# Mutating a minibinder against an archaeal flavodoxin family protein

The surface this binder covers, on a flavodoxin family protein from Archaea, is largely hydrophobic. It takes in one face of a helix, several strands and the surrounding loops, with a few polar and charged groups among them.

The target sequence: MPATRSVKTLIVYDSVYGNTEKIAKAIGDSIAGSKVLRAYEADYSALKEFDLIIVGSPTHGGRLTEAVKDFLGKIPANSLGNTCVASFDTRASAEGVFMKALINFFGYAAGRIADSLKSKGGLLVAAPEGFILTYSHL

The starting binder, 65 residues long: MSKKERERAKERAEEMLELLKKIKEGKGTKEDAEELKKLEKEGIEDFVERIKEALESEDYFKELD

Predicted starting complex, target first:
């Protein structure tokens, strides 16, 4: 196979206030030929067509959104065995002792997404990534 | 992710948090806002680059099996 073959890439995201959407689209712009879809638009039965699947969600209270959770839950068991996966989230700055403790205890959405993708057979190719929101409000 | 890459990511996050604090306190400049956008873009580019590097590495090992 050619050493530089095209990587068929799907980016699946959910976004409440548009911040995660901006990040997802910017990731897609950096990967030629990538397809960028909201979680409710993705066809979970067609995921095997992709070499790389990247999933992103805002972090709300240490959790991913329901739309991303539902998408992940619908992925057939072991269906990602030949698929590279990555995850990201968007996060507000954690201020104050209480908010820092919540994040330390519950973690961020990207880690939960990565764990779910791996449980479906995916090969995690990058550490889960968190993007700090550049506006003070989610 | 190499030790050097982790240190850069931590430094970038710290710089962004300081800029966000400055802006929240009403002390942010146009240059601060532009720097935030630059740092955000660099973070996205670093994430994508790490993925691309891993894909080349994994593809190589798969071909050797």

Binder helix 2 lies across this surface, while helix 1 reaches the target's loops around S93 and T134. Each round mutates the parent sequence, meaning the best design so far, and its mutations are kept only if they improve on it. All structures, and all gains, losses and ties, are computed estimates rather than measurements.

## Round 1: K24->L + A54->V

What happens when both helices become more hydrophobic through K24->L + A54->V? The pair is expected to reduce affinity. K24 forms a salt bridge with target E95, whereas leucine finds no lasting partner. V54 rests on target V125 just as alanine does, so the lost charge pair is a plausible cause, though it is not tested alone.

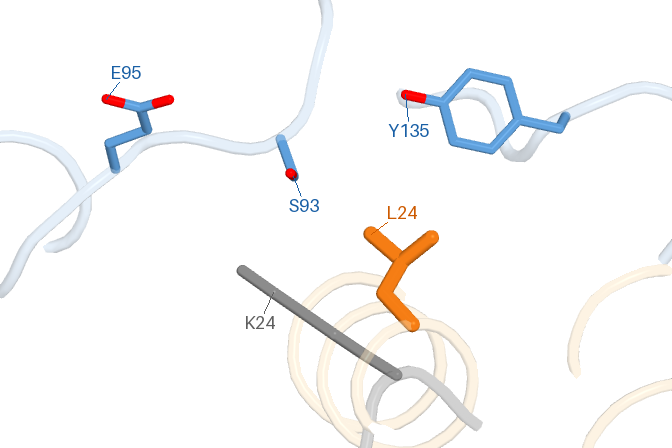
K24->L near target S93, E95 and Y135, with the old side chain gray, the new one orange and target residues blue. Each close-up shows one of several predicted models, with close polar atoms joined by dashes; a bond that most other predictions lack is treated as absent in the text.

## Round 2: F47->Y + L55->A + E56->Y

How does helix 2 take F47->Y + L55->A + E56->Y? By the model, this design is less likely to bind. Y47 adds a hydrogen bond to the target's S87 backbone but loses phenylalanine's contact with target I54. A55 gives up leucine's packing on target V7 and only grazes C84, while Y56 picks up V7. The new contacts apparently do not repay the lost hydrophobic packing.

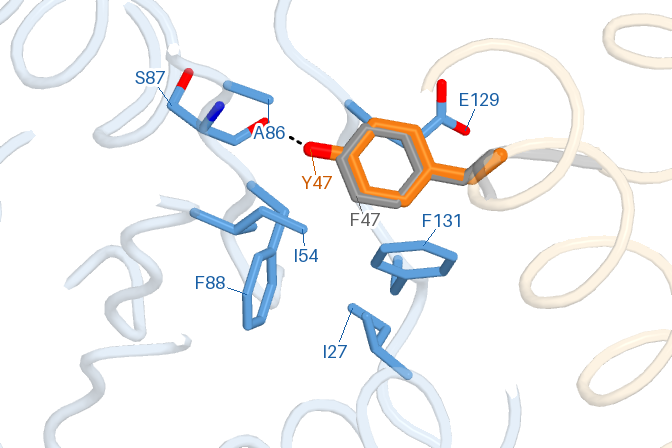
F47->Y among target I27, I54, S87, F88 and F131.

## Round 3: E40->Q + E58->I + K62->F

What comes of removing charges with E40->Q + E58->I + K62->F? The combination is expected to enhance affinity, and it becomes the parent sequence. Q40 keeps glutamate's contact with target I23, adds T134 and hydrogen-bonds to the I132 backbone. An amide can donate such a bond, which a charged glutamate cannot. I58 only brushes the target, and position 62, in the binder's end loop, has no stable contact before or after. Q40 is the likeliest contributor, but that is an inference.

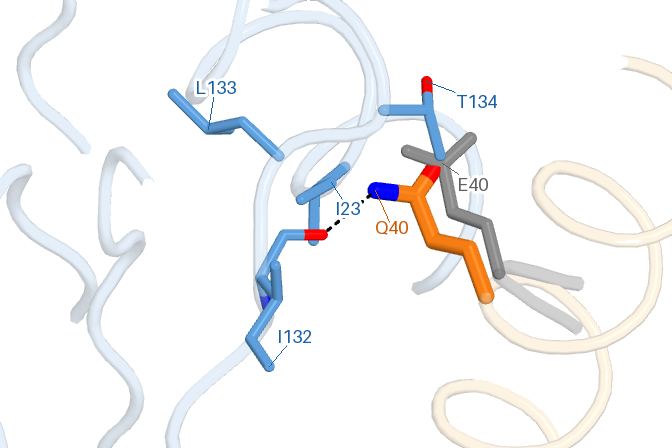
E40->Q beside target I23, I132 and T134.

## Round 4: M16->F + L20->M

Is helix 1 better or worse off with M16->F + L20->M? Predicted affinity falls. F16 sits on target I132 as methionine does, and M20 adds target L133 to leucine's contact with T134. Meanwhile, binder Q40 loses its packing on target T134, so the new side chains may disturb their neighbor.

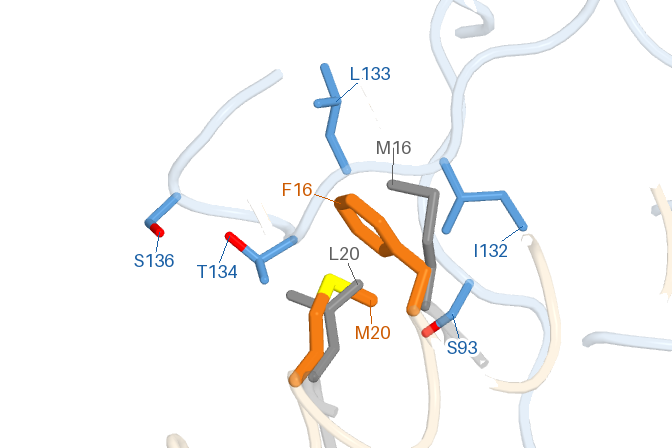
M16->F + L20->M beside target I132, L133 and T134.

## Round 5: I44->L + Y60->L

Do the leucines of I44->L + Y60->L make a difference? Expected affinity is about the same, so the parent sequence stays. On helix 2, L44 retains target A26, I27 and F131 but loses I23. In the loop, L60 lightly touches the target where tyrosine has no steady contact, and binder F61 gains a backbone hydrogen bond with target V7. These shifts may offset each other.

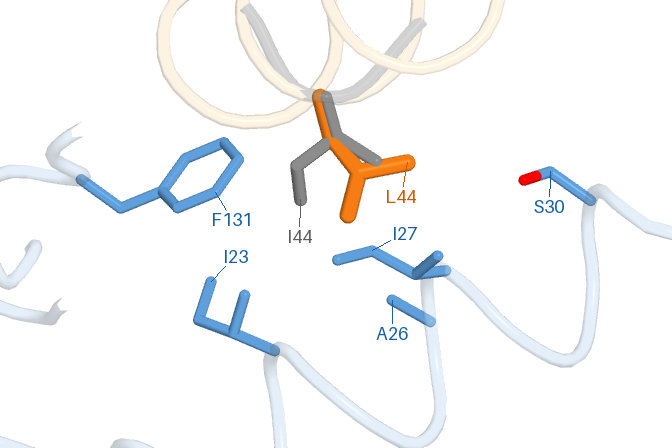
I44->L facing target I23, A26, I27 and F131.

## Round 6: L36->K + D59->T

Where does L36->K + D59->T lead? The binder is less likely to bind, by the model. K36, on helix 2, keeps only a trace of leucine's packing on target T134, and binder Q40 loses its hydrogen bond to the target's I132 backbone. T59, in the loop, gives up aspartate's salt bridge with target R5. The losses around position 36 are a plausible cause, although this round cannot separate them from the loop change.

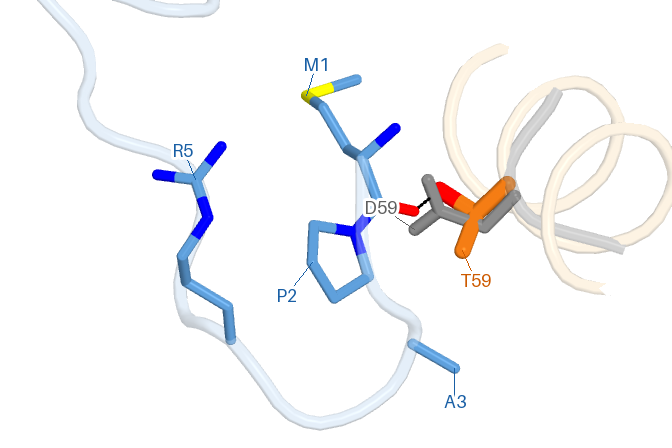
D59->T near target P2, A3 and R5.

## Round 7: L36->T + F47->N + I51->F

What does L36->T + F47->N + I51->F do to helix 2? It is expected to reduce affinity sharply. The model cannot place this binder with confidence, so there are no new contacts to read. In the parent sequence, L36 meets target T134, F47 covers target I27, I54, F88 and F131, and I51 lies on target L52, A86 and V125. A small polar asparagine probably suits that greasy patch poorly, and a ring may not fit at position 51.

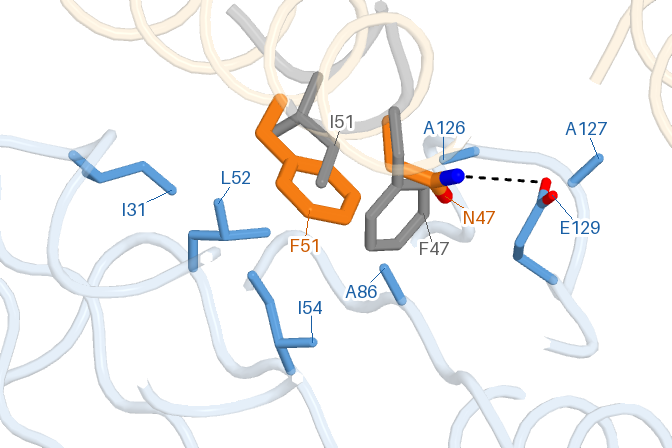
F47->N + I51->F with target L52, I54, A86 and E129.

## Round 8: G43->M + I58->F

How do the larger side chains of G43->M + I58->F fare? The design is about as likely to bind as before, by the model, and is not kept. M43 settles onto target F131 and F58 onto target L123 and V125, where the old residues make only glancing contact. Extra hydrophobic contact at these helix 2 positions brings no evident gain.

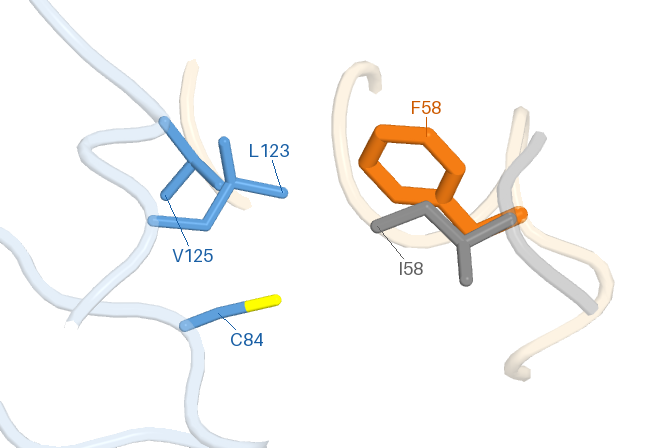
I58->F beside target C84, L123 and V125.

## Round 9: Q40->M + R50->Q + D59->N

What follows from Q40->M + R50->Q + D59->N? Expected affinity drops steeply. M40 touches target I23 and F131, but its side chain cannot replace glutamine's hydrogen bond to the I132 backbone. Q50 keeps arginine's bond to the target's A127 backbone yet loses the salt bridge with E129, and N59 loses the bridge with target R5. With these polar links going together, no single mutation can be blamed.

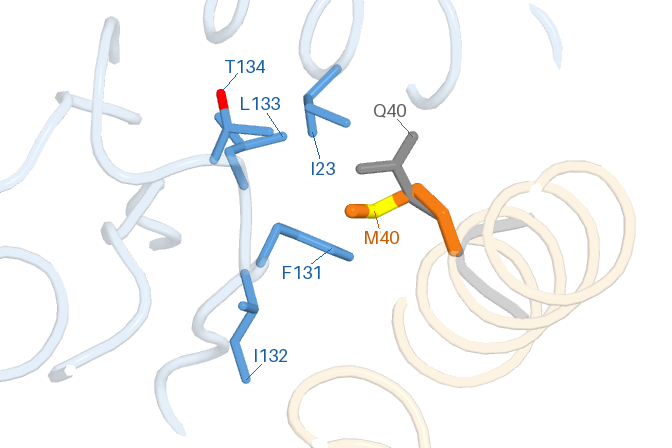
Q40->M near target I23, F131 and I132.

## Round 10: L36->R + F47->R + L55->M

How does the design respond to L36->R + F47->R + L55->M? By the model, it is far less likely to bind. No reliable bound arrangement emerges. The original residues pack against target T134, the patch around F88, and V7 and C84, respectively. Burying arginine's charge in place of the F47 ring is probably costly, though the other mutations may contribute.

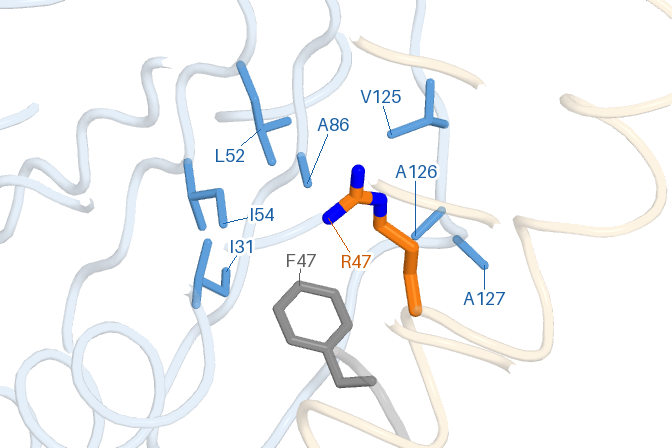
F47->R with target L52, I54, A86 and V125.

## Round 11: L36->W + K52->S + I58->V

What is the net effect of L36->W + K52->S + I58->V? These mutations are expected to reduce affinity. W36 extends beyond target T134 to I132 and L133, but binder M16, Q40 and I44 each lose a contact, suggesting crowding. S52 drops lysine's hydrogen bond to the target's S30 backbone, presumably being too short. Position 58 remains marginal.

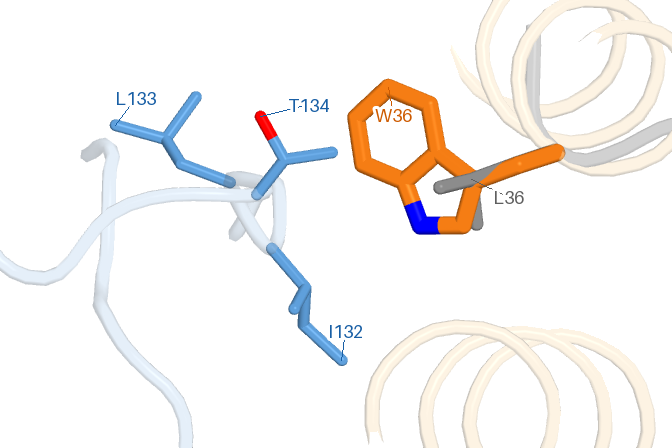
L36->W against target I132, L133 and T134.

## Round 12: L17->D + L20->A + D59->G

Which way does L17->D + L20->A + D59->G move the design? Neither way: predicted affinity holds roughly level, and the parent sequence stands. D17 trades packing on target S93 and I132 for a hydrogen bond to S93, while A20 shifts from target T134 to Y135. G59 lacks the salt bridge with target R5, which suggests that bridge is dispensable.

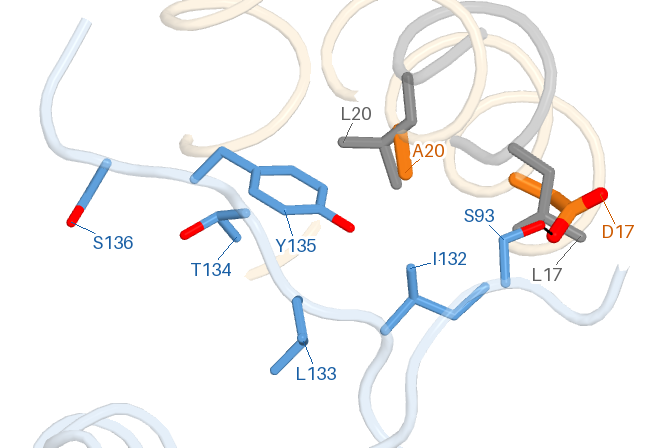
L17->D + L20->A near target S93, I132, T134 and Y135.

## Round 13: L20->M + Q40->V

What about L20->M + Q40->V? A large reduction in affinity is expected. M20 spreads over target I132, L133 and T134, but V40 only skims the surface and cannot make glutamine's bond to the target's I132 backbone. Together with round 9, this points to the value of Q40, although M20 also appears in the unfavorable round 4.

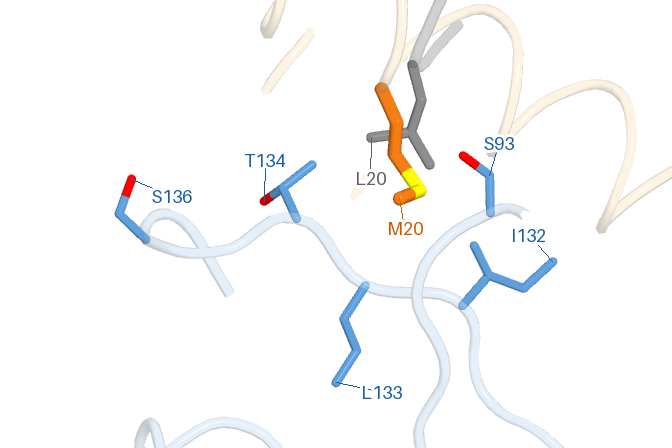
L20->M beside target I132, L133 and T134.

## Round 14: I44->M + R50->M + D59->Y

How does I44->M + R50->M + D59->Y compare? The result is less likely to bind, by the model. M44 loses target I23, as leucine does in the neutral round 5, and Y59 gives up the apparently dispensable bridge with target R5. Suspicion therefore falls on M50, which rests on target A126 but forfeits arginine's links to E129 and the A127 backbone.

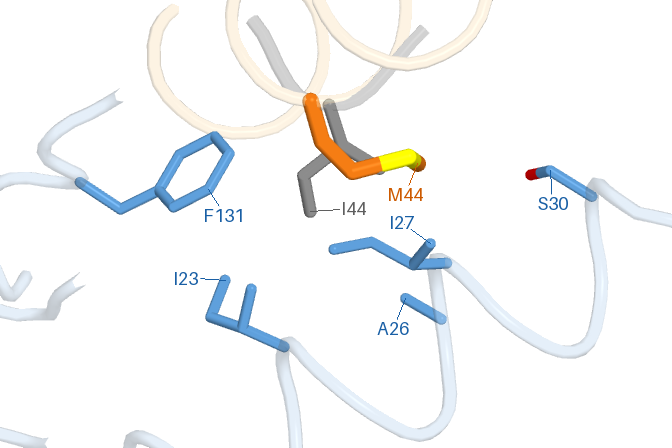
I44->M facing target I23, A26, I27 and F131.

## Round 15: I58->Q + D59->G

What happens at the end of helix 2 with I58->Q + D59->G? The design is more likely to bind, by the model, and takes over as the parent sequence. Q58 brushes target C84, L123 and V125 just as isoleucine does, and G59 makes no steady contact, abandoning target R5. Nearby, binder L55 gains target L52 and V125, while binder I51 trades target V125 for I54. Glycine may let the helix end settle differently, but it brings no net gain in round 12, so the explanation is uncertain.

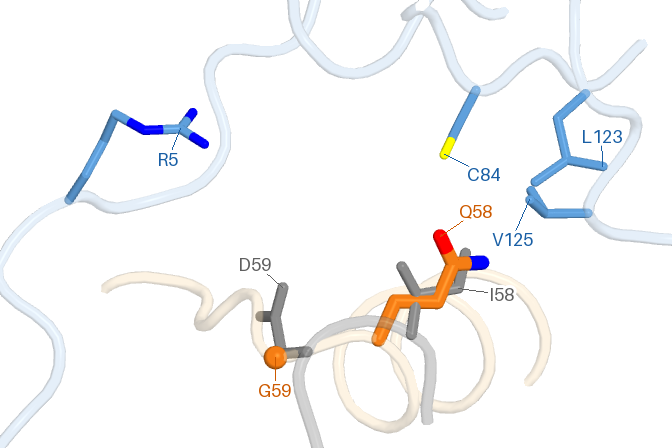
I58->Q + D59->G near target R5, C84, L123 and V125.

## Round 16: L20->R + I23->L + G43->A

Does L20->R + I23->L + G43->A shift the balance? Expected affinity is essentially unchanged, and the mutations are set aside. R20 leaves target T134 for A92, L133 and Y135, hydrogen-bonding to the L133 backbone. Binder position 23, previously unengaged, reaches target Y135, and A43 meets target F131. Binder I51 loses target I54, which may cancel these gains.

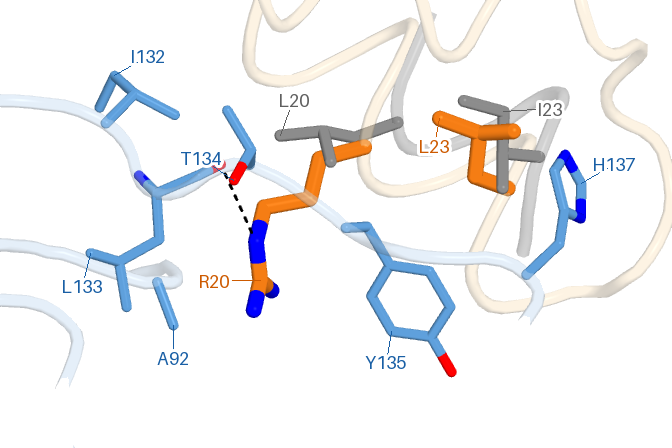
L20->R + I23->L beside target A92, L133, T134 and Y135.

## Round 17: I23->L + R50->D

How does I23->L + R50->D turn out? It is expected to reduce affinity. Binder position 23 has no stable contact with either residue. D50 loses the salt bridge with target E129 and puts a negative charge near that glutamate. Since L23 is tolerated in round 16, the charge reversal is the likelier cause.

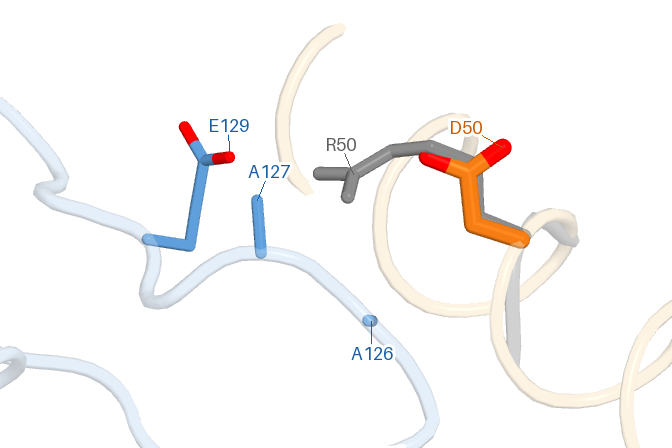
R50->D near target A126, A127 and E129.

## Round 18: K24->N + Q58->L

What does K24->N + Q58->L change? The model finds this binder about as likely to bind, so the parent sequence remains. N24 loses the salt bridge with target E95, and L58, like glutamine, only grazes target C84 and L123. This weakens the explanation offered in round 1: losing that bridge need not be costly, and the contacts leave that earlier decline unexplained.

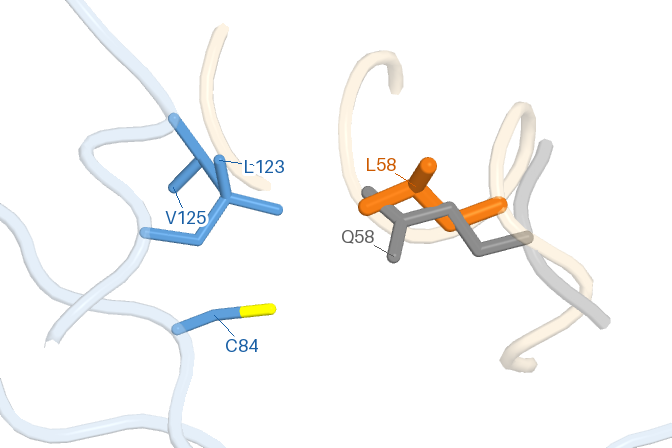
Q58->L beside target C84, L123 and V125.

## Round 19: L17->D + F47->N + L55->F

Where does L17->D + F47->N + L55->F leave the binder? It is much less likely to bind, by the model. D17 again hydrogen-bonds to target S93, as in the neutral round 12. N47 retains target E129 and F131 but loses I27 and F88, and F55 exchanges target V125 for D51. Uncovering the hydrophobic patch beneath position 47 is the probable main cost, though F55 may share it.

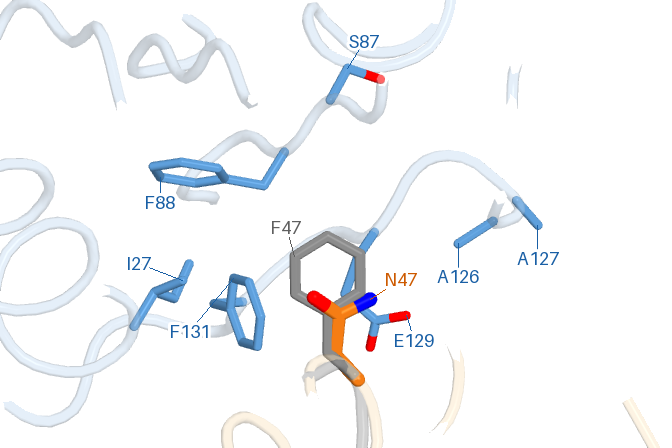
F47->N among target I27, F88, E129 and F131.

## What this target wants from a binder

The best design comes from round 15 and carries E40->Q + E58->Q + D59->G + K62->F relative to the start. By the model, it is far more likely to bind than the starting binder, and its interface is predicted with confidence.

Its sequence: MSKKERERAKERAEEMLELLKKIKEGKGTKEDAEELKKLQKEGIEDFVERIKEALESQGYFFELD

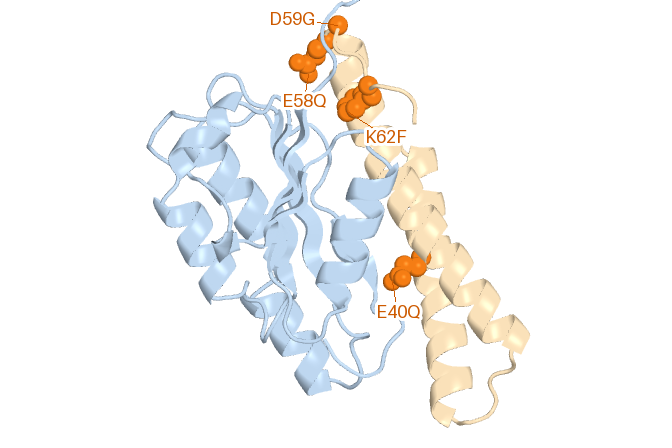
The final complex, with the target pale blue, the binder pale orange and side chains that differ from the start as orange spheres.

The predictions favor a hydrophobic face on binder helix 2, built from I44, F47, V48, I51 and L55. F47 appears central, covering target I27, F88 and F131. Every design that replaces it has lower predicted affinity, as does every design replacing L36 or L55, though always alongside other mutations. In the final model, the binder's loop extends this face: F62 packs on target V7, I31 and L52, and F61 makes a backbone hydrogen bond with target V7.

Around that face, the predictions favor polar side chains with specific partners. Binder Q40 hydrogen-bonds to the target's I132 backbone, and binder R50 pairs with target E129. Binder K52 reaches the target's S30 backbone, though its importance is less tested. Binder positions 17, 24, 43 and 58 accept some variation, and the salt bridges to target R5 and E95 seem optional.

The predictions argue against polar or charged residues at binder position 47, hydrophobic replacements for Q40, losing the positive charge at position 50, and extra bulk at position 36. Added contacts elsewhere seldom improve predicted affinity, so the packing and polar links of helix 2 come first.